Researcher: A phenylalanine stands out from a helix at this site on the target, a thioredoxin domain-containing protein from Bacillariophyta. The binder is a nanobody, numbered sequentially along its chain.

Target: MVVPAIKPGEVVHCSSEEDYFEILQLAGDKLVVVDCFAEWCPPCKAIAPVFEAFARQHPQVVFLKVDVDHVPTIKSILSVWAMPTFAFVKHGSKVGSFVGAKESMLKYGIENDGNVGICSSCAIM

Starting nanobody: DVQLQASGGGSVQAGGSLRLSCVASQNISSFYFLGWYRQVPGSQRERVALINSQGIVYAGSVEGRFTISRDNAKNSIYLQMNNLKPEDSAVYYCRAMGRGSYWGQGTQVTVSS

Computed backbone of the complex, before any changes:
């Protein structure tokens, strides 16, 4: 029943399907970066501080963390098949995603408005 | 202000079919998600189906039996409900969600055994 608040520079924790929809509404035109994690996932834990640091560095971007085992609708909406998955969302639509605890891909996606489908530093499409 | 007008509810016997329609007063292509929810008295509304530009999500209890669709030209969304069960009896609400969240007034579906 608690409506989530978006505070610039802080990671928002999403605990329900409705939280996700409300966060998207509050984000408006802002890029939303979604950290799709599971509690059993060591790489997810390892990259969490990096995600938080990126949130502090990019207050104009909404950083959202979702435990996809507890919110399976979000797993379906974002097509999550492995953890961690980082999804980039604009106006309710996923504009990019990648699998794995990859700091350089996360930075690239944030800086390129979520477009990670073709990563220039990766050289492979 | 967006208005949603739901229709198509009614009474049917188990195994029957109904098609729900929901007409929006504005262009539905601008919303992040469109969907159908249902509510039994004394319970919270539950998601039945969601649709966006990238896909569709169904509640497990209706998958394979219900189909959500949309017609952007008619500003309408639909729910085709096949092989109805008494457990599907509820008030069905359409929802449009984007920068705001909007609900239809609901339409009653009653499935008798």
């Amino acid at each position: 029943m608690v409506v989530p608040a978006i505070k610039p520079g802080e990671v928002v924790h999403c605990s329900s399907e409705e939280d996700y929809f409300e966060i998207l509404q509050l984000a408006g035109d802002k890029l939303v970066v979604v950290d799709c994690f599971a509690e059993w996932c060591p790489p997810c834990k390892a990259i969490a501080p990096v995600f938080e640091a990126f949130a502090r560095q990019h207050p104009q971007v909404v950083f959202l963390k979702v435990d996809v085992d507890h919110v399976p609708t979000i797993k379906s909406i974002l097509s999550v098949w492995a953890m961690p998955t980082f999804a980039f969302v604009k106006h309710g639509s996923k504009v990019g995603s990648f699998v794995g605890a990859k700091e350089s891909m996360l930075k690239y996606g944030i800086e390129n408005d979520g477009n990670v489908g073709i990563c220039s530093s990766c050289a492979i499409m | 202000d967006v208005q949603l007008q739901a229709s198509g509810g009614g009474s049917v016997q188990a195994g029957g079919s109904l098609r729900l329609s929901c007409v929006a007063s504005q262009n539905i292509s601008s919303f992040y998600f469109l969907g159908w929810y249902r509510q039994v008295p004394g319970s919270q509304r539950e998601r039945v189906a969601l649709i966006n530009s990238q896909g569709i999500v169904y509640a497990g209890s209706v998958e394979g039996r219900f189909t959500i669709s949309r017609d952007n030209a008619k500003n309408s969304i639909y729910l085709q409900m096949n092989n109805l069960k008494p457990e599907d009896s509820a008030v069905y609400y359409c929802r449009a969600m984007g920068r705001g969240s909007y609900w239809g007034q609901g339409t009653q579906v009653t499935v008798s055994s």

What holds them together?

Modeller: All structures and binding effects here are computed, not measured. That phenylalanine, the target's F21, meets the binder's F33, L50 and M97. Nearby, the binder's Y32 rests against the target's L24, H91 and G92, while its R47 and R95 form salt bridges with the target's E17 and E18.

Researcher: With that design as the parent, what does Y32V do in CDR1?

Modeller: Predicted binding is much weaker, and the variant has no reliable docked position. Valine is probably too short to cover the surface that the tyrosine ring spans, from the target's L24 to its H91 loop.

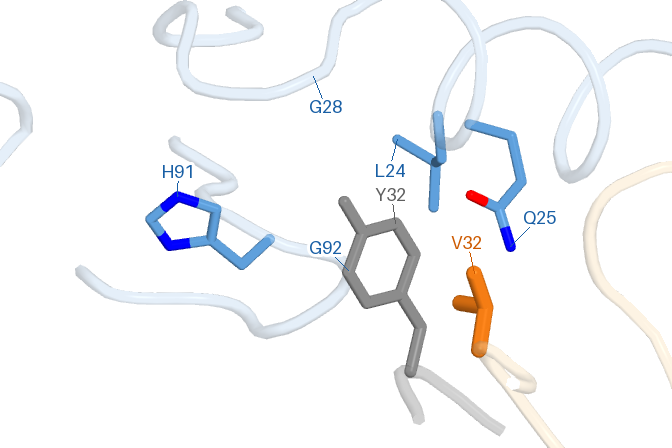
Y32V beside target L24, H91 and G92, with the old side chain gray, the new one orange and target residues blue. Only one of the repeated predictions is pictured each time, with dashes for its possible hydrogen bonds; only those that persist from model to model count as bonds in the text.

Researcher: And F33W+S53R+V57T+G100S, across all three CDRs?

Modeller: That is predicted to be severely damaging, leaving the binding mode uncertain. In the parent, F33 nestles against the target's Y20, F21 and I77, and V57 against S76, while S53 and G100 only graze the target. Tryptophan may crowd the hydrophobic patch, but no single replacement can be blamed.

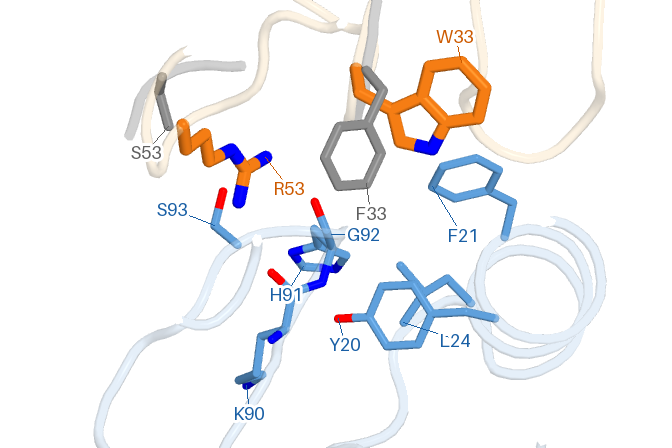
F33W and S53R laid onto the parent's pose, near target Y20, F21, L24 and S93.

Researcher: What about R99Y in CDR3?

Modeller: Predicted binding is far weaker, with no dependable pose. R99 only brushes the target's Q25, so its contacts do not explain the loss. A flexible, positive side chain may suit the neighborhood of the target's D29 better than a rigid ring.

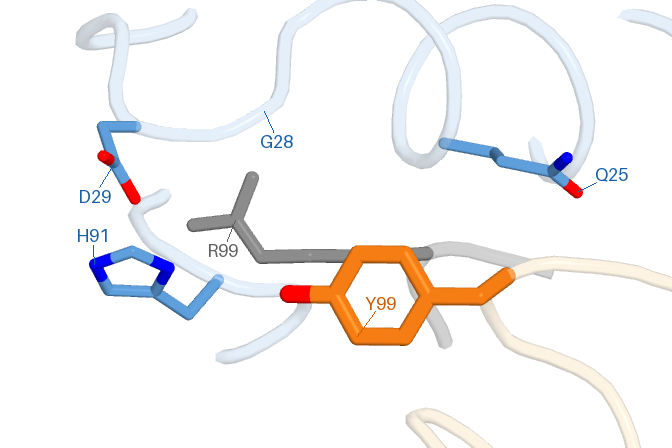
R99Y near target Q25, D29 and H91.

Researcher: How does F33M+L50F+G98F+R99K fare?

Modeller: It is predicted to be very damaging, and no convincing complex emerges. F33 and L50 both lie against the target's F21, so two pieces of its cover change at once, while G98 acquires a ring close to Q25. Any of these might disturb the fit, and their effects cannot be separated.

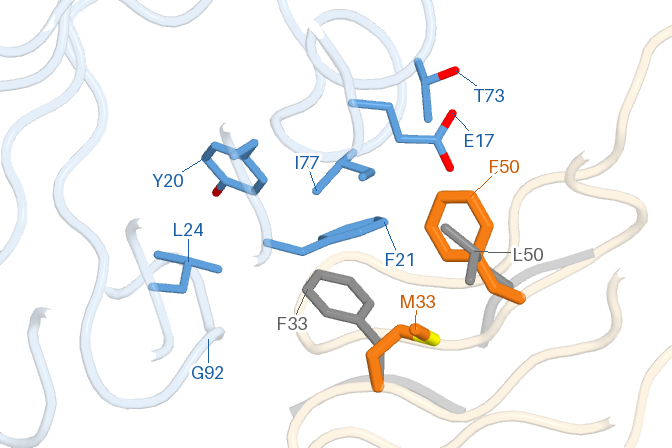
F33M and L50F laid onto the parent's pose, around target Y20, F21 and I77.

Researcher: And F33L alone?

Modeller: Predicted binding is again much weaker, without a trustworthy pose. Leucine is hydrophobic too, but presumably cannot match the broad, flat face that phenylalanine offers the target's Y20, F21 and I77.

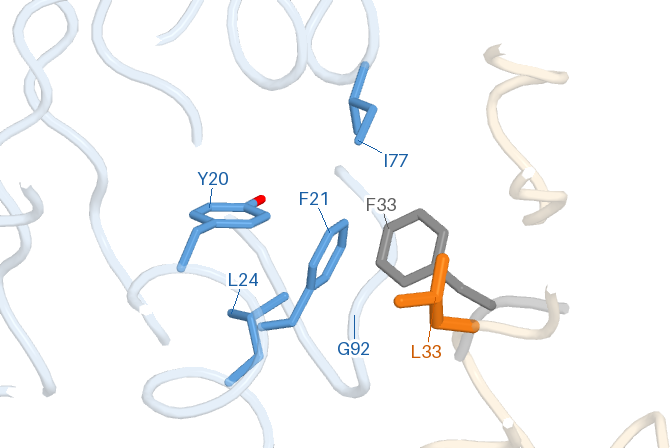
F33L facing target Y20, F21, L24 and I77.

Researcher: What happens with Y32W?

Modeller: Predicted binding is much stronger, and this variant becomes the parent. Tryptophan keeps the contacts with the target's L24, H91 and G92 and also reaches Q25. Elsewhere, the binder's S53 gains a hydrogen bond to S93, and its R99 one to H91. The larger ring probably fills the space between helix and loop more completely, helping its neighbors settle.

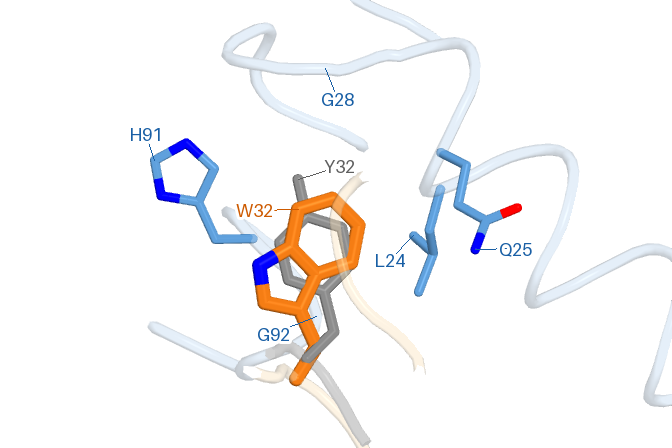
Y32W among target L24, Q25, H91 and G92.

Researcher: What about M97I in CDR3?

Modeller: It is predicted to be advantageous and is carried forward. Both side chains lean on the target's F21, so no new partner accounts for the gain. Branched isoleucine is less flexible than methionine and may lose less freedom on settling against the ring.

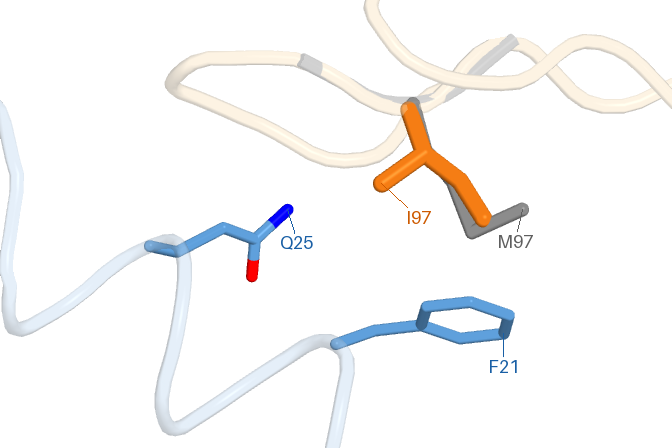
M97I next to target F21 and Q25.

Researcher: And G100L, further along that loop?

Modeller: It is predicted to be tolerated, with no real change, so the parent keeps glycine. The glycine backbone hydrogen-bonds to the target's Q25, whereas leucine just skims that residue. That bond appears dispensable, and the added side chain finds little to bury itself against.

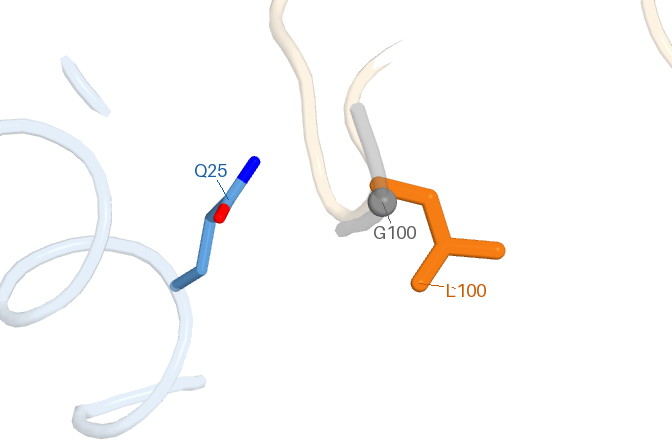
G100L beside target Q25.

Researcher: What does Q54D+G55N+G100Y+S101T do?

Modeller: Predicted binding is stronger, and the new parent takes all four replacements. In CDR2, N55 hydrogen-bonds to the target's S79 and the backbone of S76 and I77, where glycine had no lasting contact. In CDR3, T101 bonds to Q25, which serine only grazed. The binder's L50 also reaches I77, and its V57 meets T73.

There are losses too. D54 gives up glutamine's packing on the target's S93 and K94 and its bond to the K94 backbone, S53 lets go of S93, and Y100 lacks glycine's bond to Q25. Asparagine's amide suits exposed backbone groups and is a plausible contributor, but the gain belongs to the set.

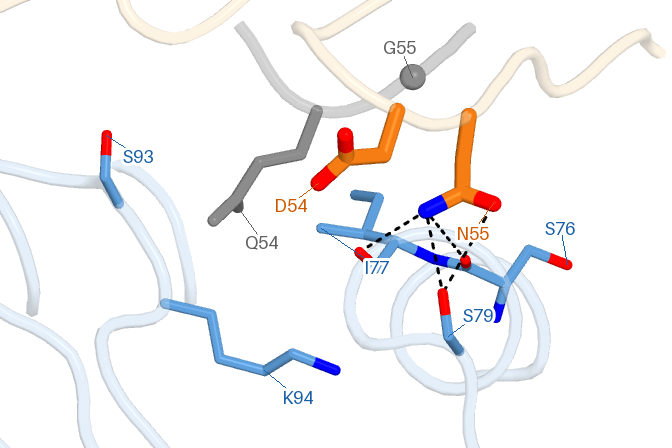
G55N and Q54D with target S76, I77, S79, S93 and K94.

Researcher: How about W32L on this parent?

Modeller: Much weaker binding is predicted. W32 by now also hydrogen-bonds to the backbone of the target's H91. Leucine cannot make that bond, and it keeps L24 and H91 but loses Q25 and G92. CDR2 gains bonds to S93 and K94 while loosening from I77 and T73, and I97 picks up Q25. This rearrangement apparently cannot make up for the missing ring.

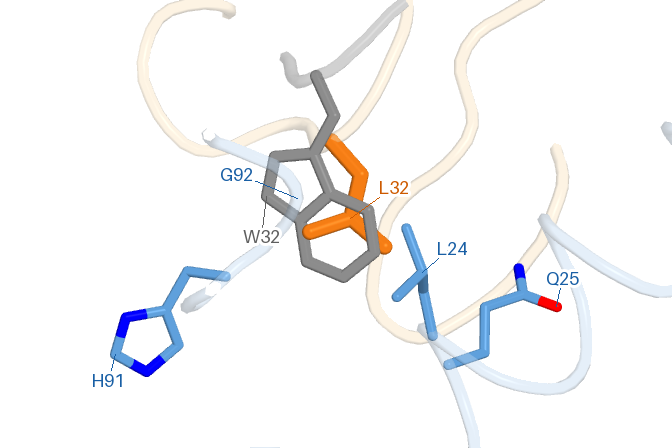
W32L facing target L24, Q25, H91 and G92.

Researcher: And T101N?

Modeller: Predicted binding is about the same, and threonine stays. Either side chain hydrogen-bonds to the target's Q25, which suggests that a small polar group serves here, whether hydroxyl or amide.

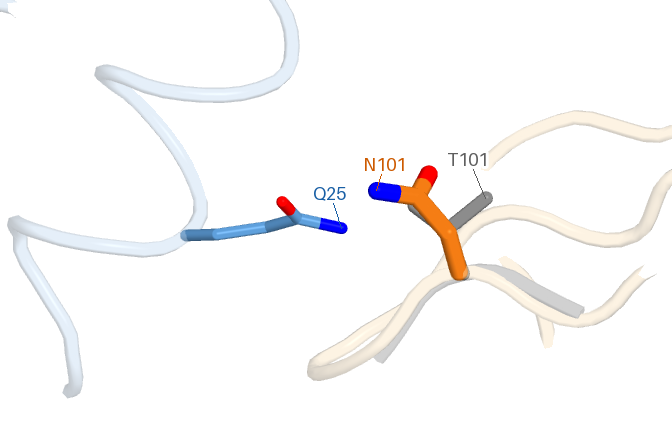
T101N beside target Q25.

Researcher: What comes of F33H+N55L+I97V+R99Y?

Modeller: The combination is predicted to be highly damaging, with no credible docking. Histidine brings polarity to the target's F21, L24 and I77, and valine offers F21 less surface. Leucine cannot make N55's side-chain hydrogen bonds, and tyrosine removes the salt bridge that R99 now forms with the target's D29. Each could contribute, in unknown shares.

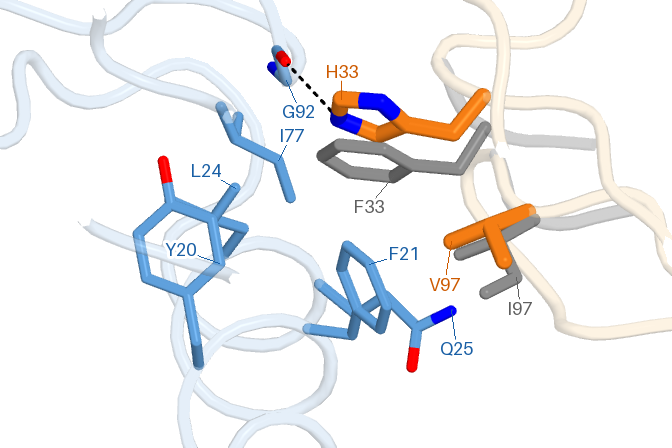
F33H and I97V around target F21, L24 and I77.

Researcher: And R99K by itself?

Modeller: Predicted binding is essentially unchanged, so the parent retains arginine. Lysine loses the salt bridge to the target's D29 and only brushes Q25. That particular pairing therefore seems optional. Given the earlier result with tyrosine, what matters may be positive charge or flexibility.

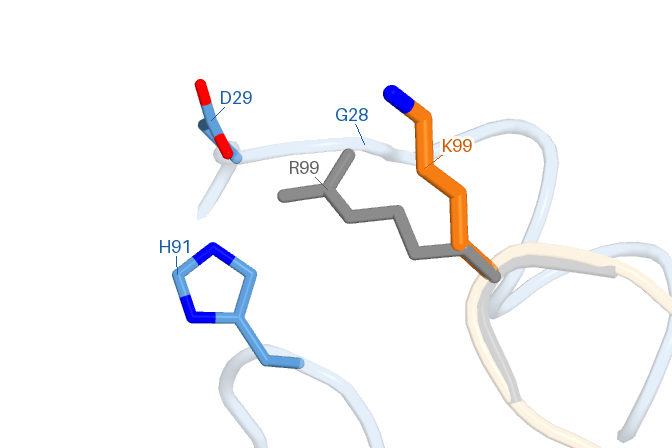
R99K near target G28, D29 and H91.

Researcher: What about I97G?

Modeller: Predicted binding is far weaker, and the nanobody has no well-defined placement. Glycine removes the side chain that lies on the target's F21. It probably leaves a gap there and may also loosen CDR3.

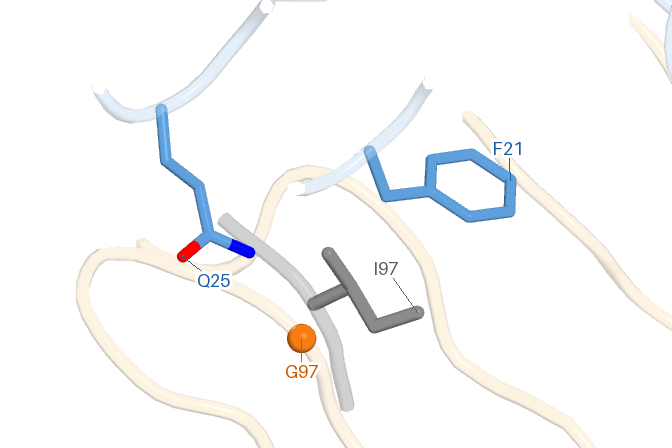
I97G next to target F21 and Q25.

Researcher: How does F33L behave on the current parent?

Modeller: It is predicted to be damaging, though less so than in the starting design. Leucine keeps the target's F21 and I77 but loses L24. The binder's L50 also slips off F21 and I77, while R47 gains packing on T73. The phenylalanine ring seems to support its neighbor's contacts as well as its own, and the earlier gains may cushion its loss.

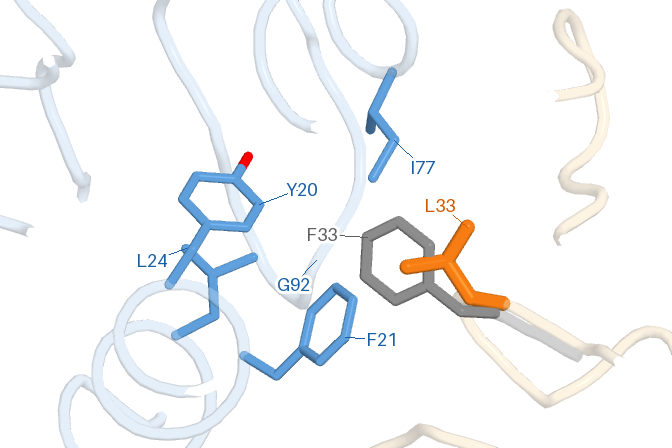
F33L among target Y20, F21, L24 and I77.

Researcher: And W32Y+N55G+I97M+Y100G?

Modeller: Predicted binding is much weaker, so the parent stands. All four positions return to their starting residues. Y32 lacks tryptophan's contact with the target's Q25 and its bond to H91, and G55 loses the bonds to S76, I77 and S79. M97 still meets F21, and G100 grazes Q25. Elsewhere, L50 leaves I77, V57 leaves T73 and G98 loses its backbone bond to Q25, although CDR2 regains bonds to S93 and K94. The result fits the separate gains from W32 and I97, but does not isolate the role of N55.

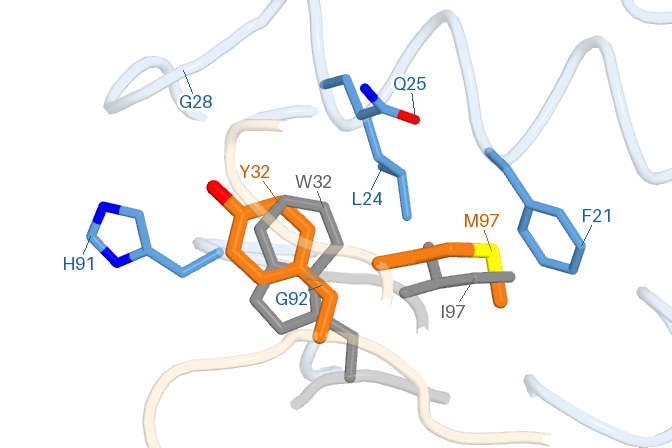
W32Y and I97M with target F21, L24, Q25, H91 and G92.

Researcher: Which design is best overall?

Modeller: The one carrying Y32W+Q54D+G55N+M97I+G100Y+S101T. Its predicted binding is much stronger than that of the starting design, and its interface is modelled with confidence.

Final nanobody: DVQLQASGGGSVQAGGSLRLSCVASQNISSFWFLGWYRQVPGSQRERVALINSDNIVYAGSVEGRFTISRDNAKNSIYLQMNNLKPEDSAVYYCRAIGRYTYWGQGTQVTVSS

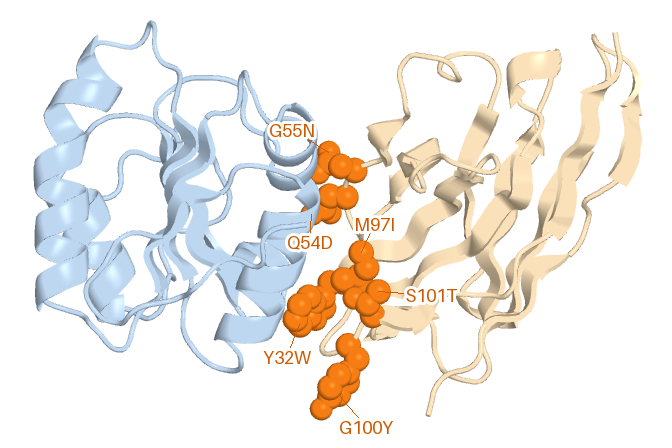
The whole final complex, with the target pale blue, the binder pale orange and side chains that differ from the start as orange spheres.

Researcher: So what does this target want from a binder?

Modeller: The predictions favor close hydrophobic cover of the target's F21, L24 and I77. On the binder, that means phenylalanine at 33 and isoleucine at 97, with L50 alongside. They also favor tryptophan at 32, spanning the target's L24, Q25, H91 and G92 and bonding to the H91 backbone.

Polar contacts surround that core. The binder's N55 bonds to the target's S76, I77 and S79, and its R47 and R95 pair with E17 and E18, although none of these three is tested alone. There is more freedom in CDR3, where predicted binding holds with arginine or lysine at 99, glycine or leucine at 100, and threonine or asparagine at 101.

The predictions argue against valine or leucine at 32, leucine at 33, glycine at 97 and tyrosine at 99. In the core, being hydrophobic appears insufficient unless the side chain also has the size and shape to cover the target's surface.